# Nanobody variants against a DUF2249 protein

The target is a bacterial DUF2249 domain-containing protein.

Target sequence: MQLIPENAQKVDVEGATVDFYKFEKDGITYYAFDTSRCGPPEPMVNAMAGLKLITAPNVKLIMINHKMPMGLLNKIEENYDIEKEELPDGRVKLVFSYRPGKSEEANLNDSSCHG

Starting nanobody, numbered sequentially: EVQLVESGGGLVQPGGSLRLSCAASGFKGGWYVLGWFRQAPGQEREFVALILPGLSVIDYSDSARGRFTISRDNAKNTVYLQMNSLKPEDTGVYFCAAIQVVPGPLAQLYVYWGQGTQVTVSS

Predicted structure:
Amino acid sequence: MQLIPENAQKVDVEGATVDFYKFEKDGITYYAFDTSRCGPPEPMVNAMAGLKLITAPNVKLIMINHKMPMGLLNKIEENYDIEKEELPDGRVKLVFSYRPGKSEEANLNDSSCHG
Amino acid sequence: EVQLVESGGGLVQPGGSLRLSCAASGFKGGWYVLGWFRQAPGQEREFVALILPGLSVIDYSDSARGRFTISRDNAKNTVYLQMNSLKPEDTGVYFCAAIQVVPGPLAQLYVYWGQGTQVTVSS
Repeated sequence: MQLIPENAQKVDVEGATVDFYKFEKDGITYYAFDTSRCGPPEPMVNAMAGLKLITAPNVKLIMINHKMPMGLLNKIEENYDIEKEELPDGRVKLVFSYRPGKSEEANLNDSSCHG
Repeated sequence: EVQLVESGGGLVQPGGSLRLSCAASGFKGGWYVLGWFRQAPGQEREFVALILPGLSVIDYSDSARGRFTISRDNAKNTVYLQMNSLKPEDTGVYFCAAIQVVPGPLAQLYVYWGQGTQVTVSS
């Protein structure tokens, strides 16, 4: 099964440790990454980097991971629309979408992140 | 240099609780994910819990979820692991970890380890 289209373009994403891919479908810009073969902390590091890309309703983030990222979901579930799918091979696919008025409140810009 | 000092390990009966502490110092550029790993004799070191800076996004291993709680005190630069409902299979050396995330074309990760603190769960 192919979760990231062959025509997707590799893009640089600040703070990411894995490649991100960008494609468009039906007027929506998608960014996708796959941490299903990565261990901690990479799934969360990349998810946080990717969430910063969701700045408008026509932009979505696709995360493919080996397990449901409950820690992330618990922190941001009120700030984004999140579609969750268990794949036949046991991986999970999440699609994060912008929620006007809510996504701005996520505080992804916490200034205490760096030393 | 990055230094991590764990404390709080010990001997406890099944069903008991322990709180581990890790005082961190010497952070350099970039930013750091803090966490706990453990190693039983003859086993590989395994992930237990981590906490990211900023939003304090937290991840747990399946064995820790529901029983262990990670937290951090940014003012003291200290991370804690509250362990409840302990079982004999939780026995091992618990290591504090600091994972430095360094910017680049892809970000690079560098792991620093403490010396470990022994946790023994036995009747």

All structures and outcomes here are computed rather than measured, with each effect resting on how a prediction model scores the interface.

1. P105T replaces a CDR3 proline that only grazes target D12. The result is a large predicted gain, and this mutant becomes the template, the design that later substitutions build on. Threonine touches D12 just as lightly, so the contacts do not explain the gain. Removing proline's backbone constraint may let the loop settle better.

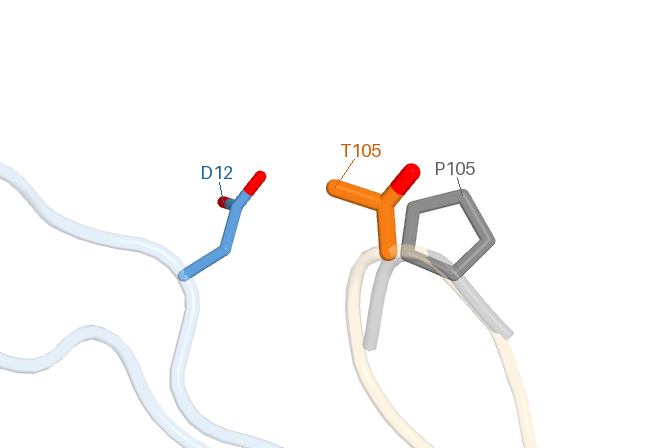
P105T beside target D12, with the old side chain in gray, the new one in orange and the target in blue. Here and below, any dashes link polar atoms that lie close in one sampled model; the discussion ignores those that don't recur across predictions.

2. W31Q+V33M+A107L changes two CDR1 residues, which rest on target V45 and P41 respectively, and a CDR3 alanine that sits against target G15 and shares a backbone hydrogen bond with A16. Predicted binding is far weaker, and no reliable complex emerges. Leucine may be too large for the alanine's close approach, though any of the three could be responsible.

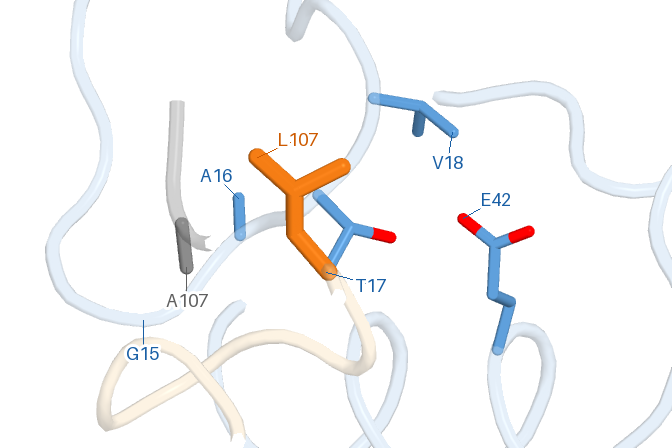
A107L laid onto the template's pose, near target G15, A16 and T17.

3. L50Y+L52G+L106W replaces three leucines: L50 on target P40 and P41, L52 on target M44, both in CDR2, and CDR3's L106 on target V18. The mutant is far inferior by the score and cannot be placed with confidence. The aromatic rings could crowd the interface, while glycine probably leaves a gap over M44.

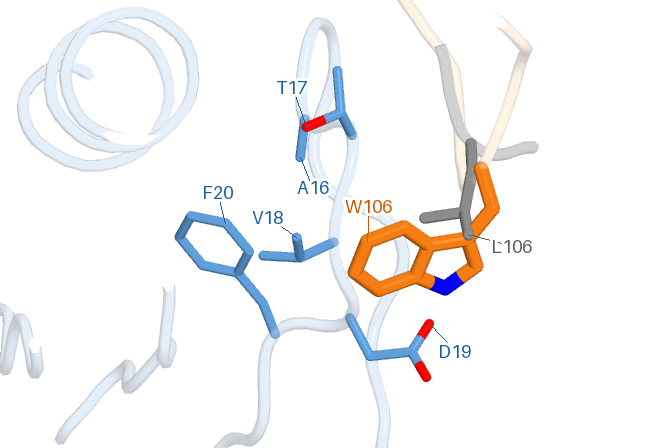
L106W laid onto the template's pose, near target T17, V18 and D19.

4. W31T removes the CDR1 tryptophan that lies against target V45. Predicted affinity is essentially unchanged, and the template keeps W31. Threonine gives up that packing and merely brushes target S112, which suggests that the big ring contributes little.

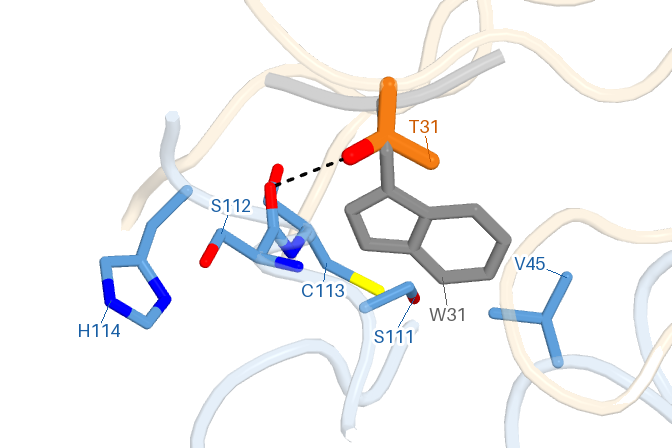
W31T with target V45, S112 and C113.

5. D59S+A107I alters the CDR2 aspartate that forms a salt bridge with target K67, plus the alanine beside target G15 and A16. A large predicted loss follows, with no dependable pose. Serine cannot supply the charge, and branched isoleucine may push the paired backbones apart, but the two effects cannot be separated.

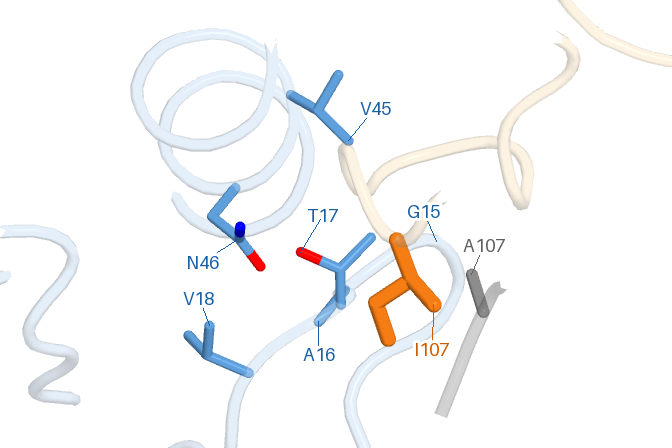
A107I laid onto the template's pose, near target G15, A16 and V18.

6. V33P+L55D+T105Y reaches all three loops. Binder V33 meets target P41, L55 in CDR2 lies against target M48, N107 and L108, and T105 skims target D12. Predicted affinity decreases sharply, and the model finds no convincing arrangement. Placing a charge beside the greasy M48 and L108 is a plausible cause, as is a proline distorting CDR1.

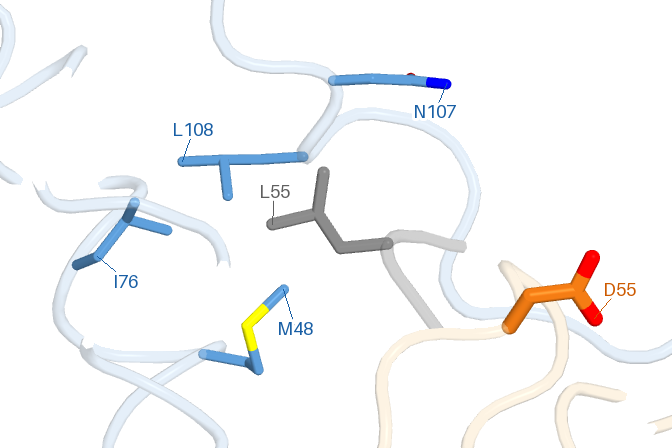
L55D laid onto the template's pose, among target M48, I76, N107 and L108.

7. I58L moves the branch point of a CDR2 side chain that hardly reaches target G71. Predicted binding is weaker. Leucine now presses on target P41 and M44, and the pose shifts. New contacts form with target K75, G15 and D12, but binder V33 and L50 lose target P41, and binder L55 loses target M48. The original hydrophobic packing seems to be worth more than what replaces it.

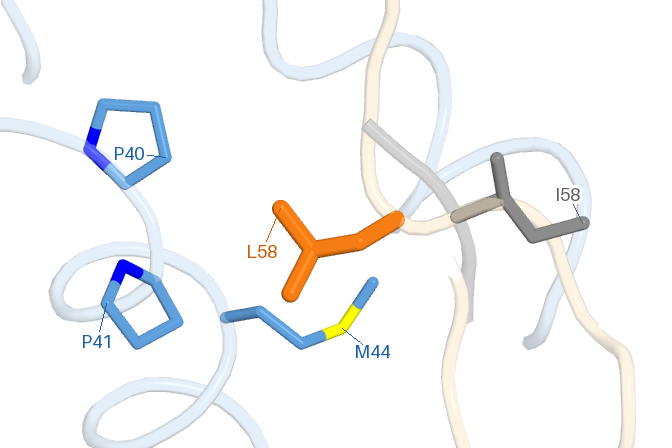
I58L with target P40, P41 and M44.

8. G30Q+G54H+I58T changes a CDR1 glycine that grazes target C113, a CDR2 glycine whose backbone hydrogen-bonds to target D110, and the isoleucine near target G71. The mutant is superior by the score and becomes the template. H54 packs against target M48, Q30 has no lasting contact, and T58 lightly touches target M44, G71 and L72. The added cover on M48 may help, although no substitution is tested alone.

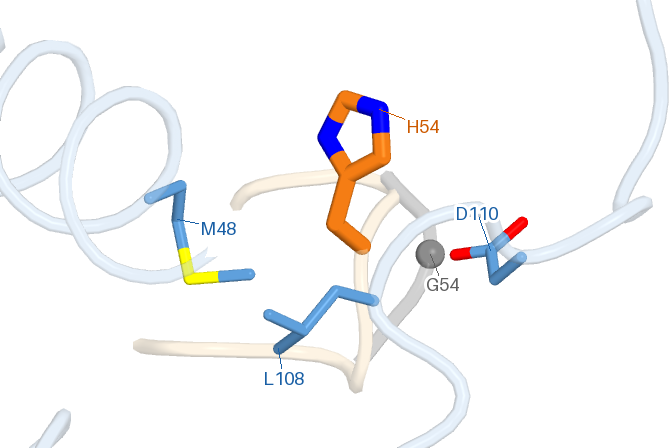
G54H with target M48, L108 and D110.

9. L50F+D59E+A107V enlarges the leucine on target P40 and P41, the aspartate paired with target K67, and the alanine on target G15. The predicted loss is large, leaving no trustworthy pose. Each substitution preserves chemical character, so size is the likely problem. Leucine, isoleucine and valine at binder position 107 have all accompanied large losses, though always alongside other changes.

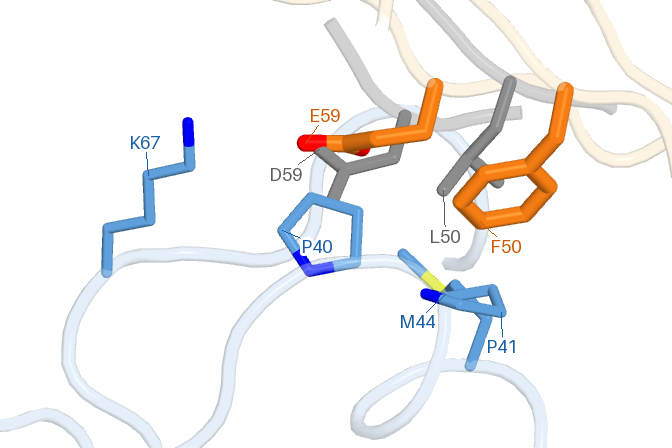
L50F and D59E with target P40, P41, M44 and K67.

10. L109H puts a polar ring in place of the CDR3 leucine nestled among target T17, P41 and E42. Predicted binding is much weaker. Histidine hydrogen-bonds to E42, and binder D59 gains contact with target M44, but the leucine's packing is gone. A hydrogen bond apparently cannot repay the loss of that nonpolar fit.

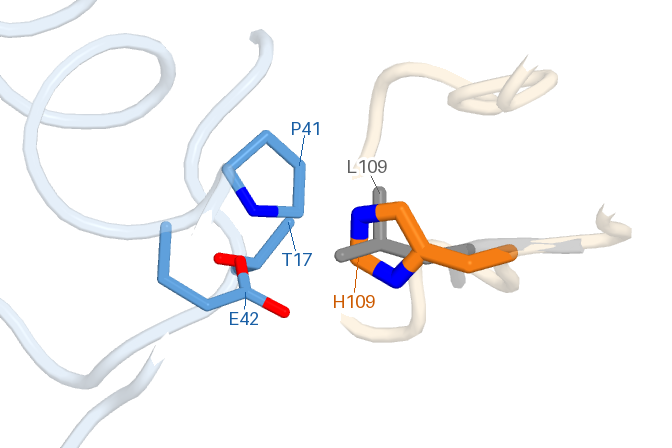
L109H with target T17, P41 and E42.

11. H54T+L106R replaces the CDR2 histidine on target M48 and the CDR3 leucine on target V18. The score is about level, so the template stands. T54 contacts target M48 and L108, R106 leans on target T17, and binder V101 picks up target V45. Both positions appear tolerant, perhaps because quite different side chains still find a surface to rest on.

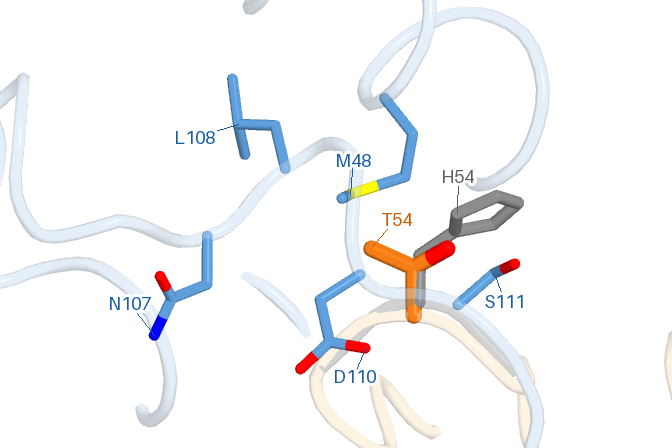
H54T with target M48, L108 and D110.

12. P53A+L55M changes a CDR2 proline that skims target D110 and S112, and the leucine that contacts target M48 and N107 while its backbone bonds to D110. Predicted affinity decreases. A53 makes no stable contact, and M55 reaches target M48, K75 and L108, with its backbone bond now going to K75. Two more flexible residues may let the loop drift from a favorable shape.

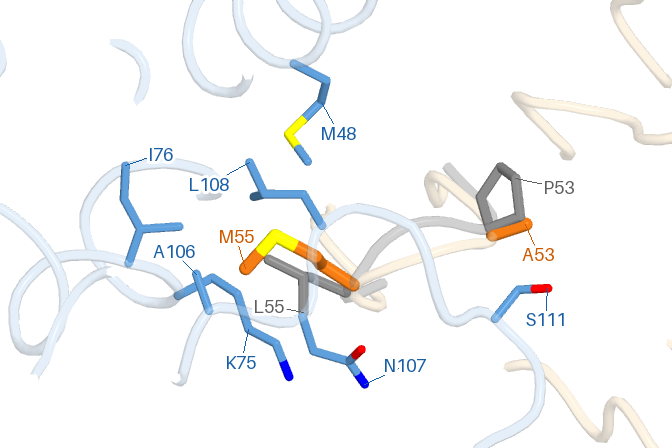
L55M and P53A with target M48, K75, N107 and L108.

13. P53E+S56Q replaces the same proline and a CDR2 serine in glancing contact with target K75. By the score, this mutant is far inferior. E53 only grazes target D110, Q56 finds no steady partner, and binder V57 loses its hold on target M44. A reshaped loop or repulsion between E53 and D110 could account for the loss.

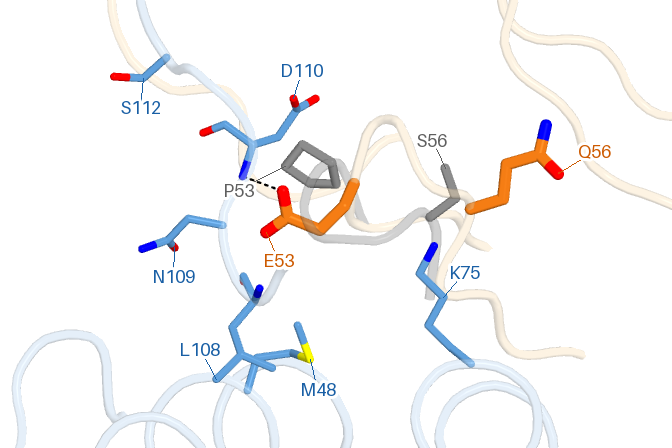
P53E and S56Q with target K75, D110 and S112.

14. P53R+H54D+V57I again changes the proline, together with the histidine on target M48 and the CDR2 valine seated among target M44, L72 and K75. Predicted affinity decreases steeply. R53 has no persistent contact, and D54 leaves M48 to brush target D110. I57 keeps the valine's partners and adds M48, while binder L55 gains packing on D110. Those additions may be outweighed by losing the proline or bringing two acids together.

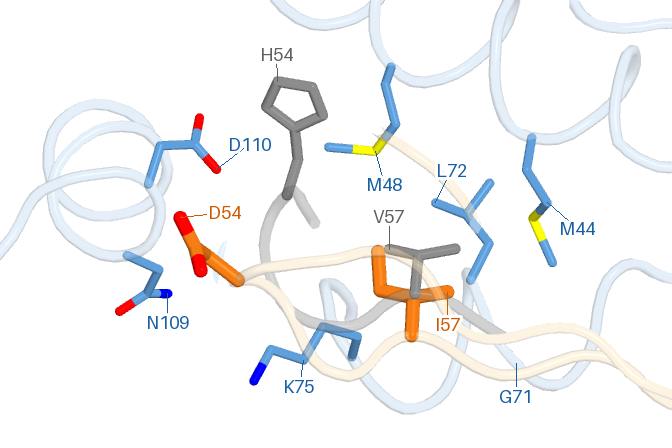
V57I and H54D with target M44, M48, L72, K75 and D110.

15. L52M+L55G+S56D alters the CDR2 residues that meet target M44, target M48 and N107, and the edge of target K75, respectively. The outcome is a large predicted loss. M52 still covers M44, and D56 forms a salt bridge with K75, but G55 no longer engages the target. The new charge pair probably cannot make up for the missing leucine.

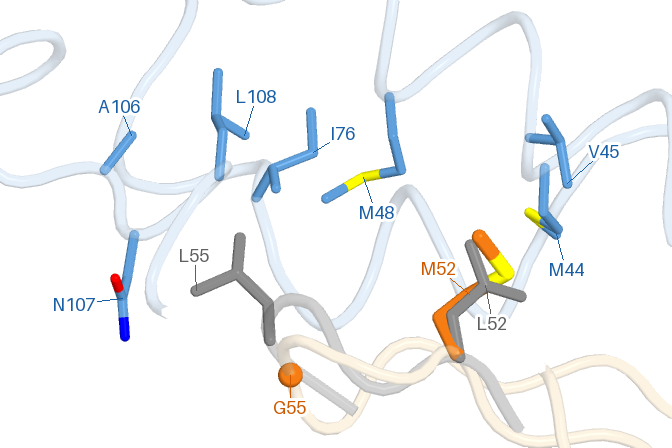
L55G and L52M with target M44, M48, N107 and L108.

16. L52E swaps the CDR2 leucine on target M44 for an acid. Predicted binding becomes far weaker, with no credible pose. The likely reason is that a carboxylate must shed water to sit against methionine and gets no countercharge in return.

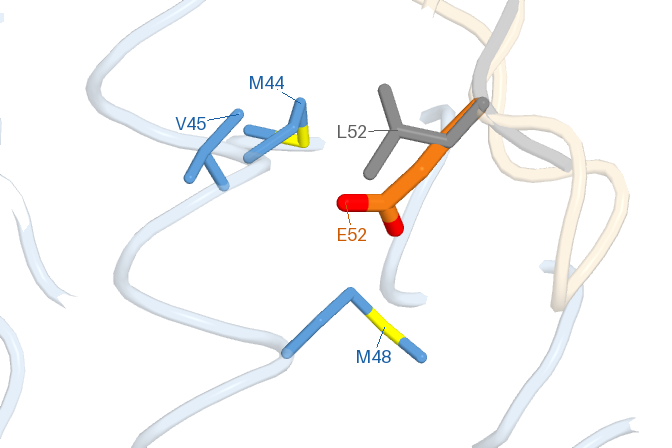
L52E laid onto the template's pose, near target M44, V45 and M48.

17. V57H replaces the valine that fits between target M44, L72 and K75. This is another large predicted loss, and the binder's placement becomes uncertain. Histidine is probably too bulky and polar for a site formed by methionine, leucine and the hydrocarbon stem of lysine.

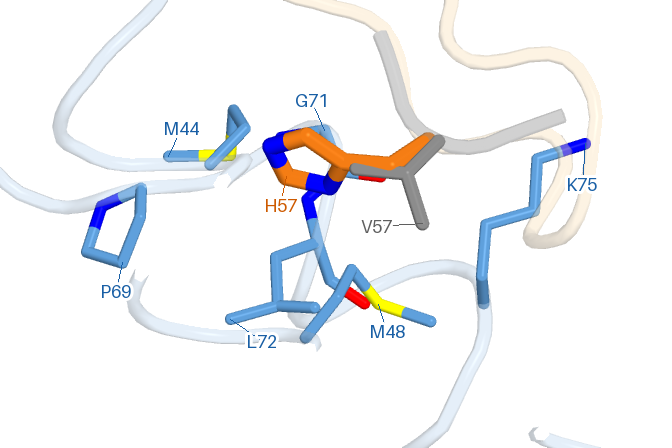
V57H laid onto the template's pose, among target M44, L72 and K75.

18. Q30G+S56G restores glycine at a CDR1 position with no regular contact and trims the CDR2 serine next to target K75. Predicted affinity increases, and both substitutions join the template. G30 stays clear of the target and G56 still just grazes K75, but binder L55 gains target L108 and binder V101 gains target V45. Glycine's backbone freedom may help other residues seat themselves.

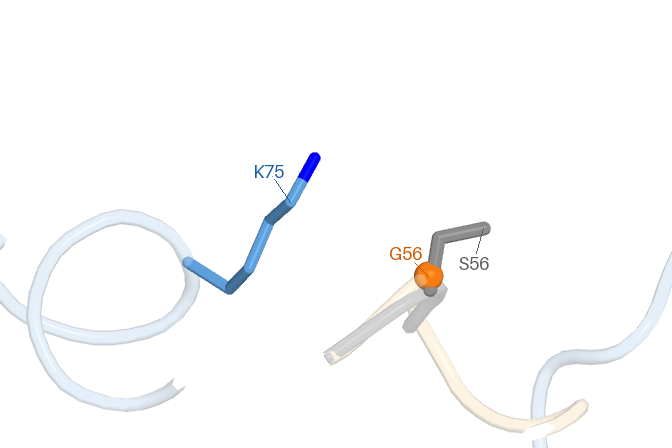
S56G beside target K75.

19. V57S+L109V shrinks the CDR2 valine on target M44, L72 and K75 and the CDR3 leucine on target T17, P41 and E42. The mutant is greatly inferior by the score and yields no reliable complex. Both substitutions remove nonpolar surface, probably leaving these sites underfilled.

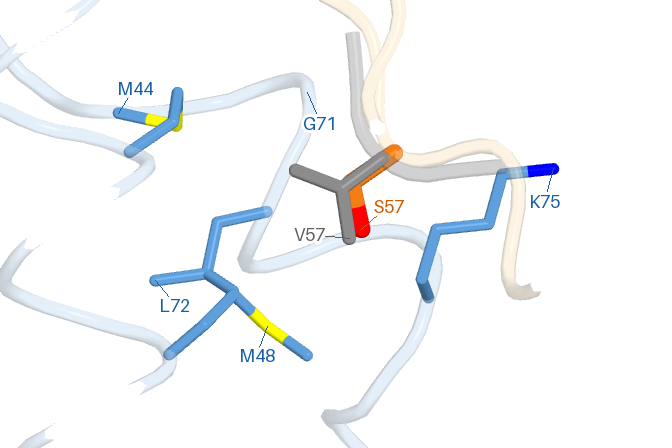
V57S laid onto the template's pose, among target M44, L72 and K75.

The best design overall is mutant 18, whose predicted binding is far stronger than the starting nanobody's and whose interface is modelled with confidence. It carries G54H+S56G+I58T+P105T, with position 30 back at glycine.

Final sequence: EVQLVESGGGLVQPGGSLRLSCAASGFKGGWYVLGWFRQAPGQEREFVALILPHLGVTDYSDSARGRFTISRDNAKNTVYLQMNSLKPEDTGVYFCAAIQVVPGTLAQLYVYWGQGTQVTVSS

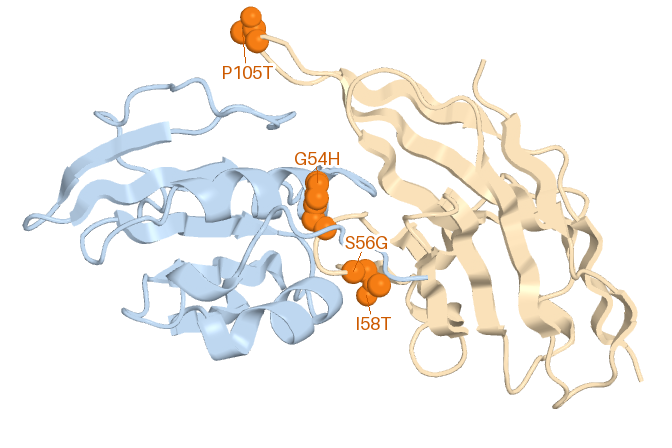
The final complex, with the target in pale blue, the binder in pale orange and side chains that differ from the start as orange spheres.

Against this target, the predictions favor closely fitted hydrophobic side chains. The clearest cases are binder L52 on target M44, binder V57 among target M44, L72 and K75, and binder L109 against target T17, P41 and E42. Binder V33, F47, L50 and I99 cover the target's P40 and P41, while binder L55 rests on target N107 and L108. Combined substitutions also suggest keeping a small alanine at binder position 107, where the backbones pair, and an aspartate at 59 facing target K67.

In the binder's loops, the predictions favor threonine over proline at 105 and, less directly, proline at 53 and glycine at 56. Positions 31, 54 and 106 accept some variety. The changes to avoid are charged or polar residues at 52, 55, 57 and 109, extra bulk at 50 and 107, and leucine at 58. In these models, a new hydrogen bond or salt bridge is a poor trade for established hydrophobic packing.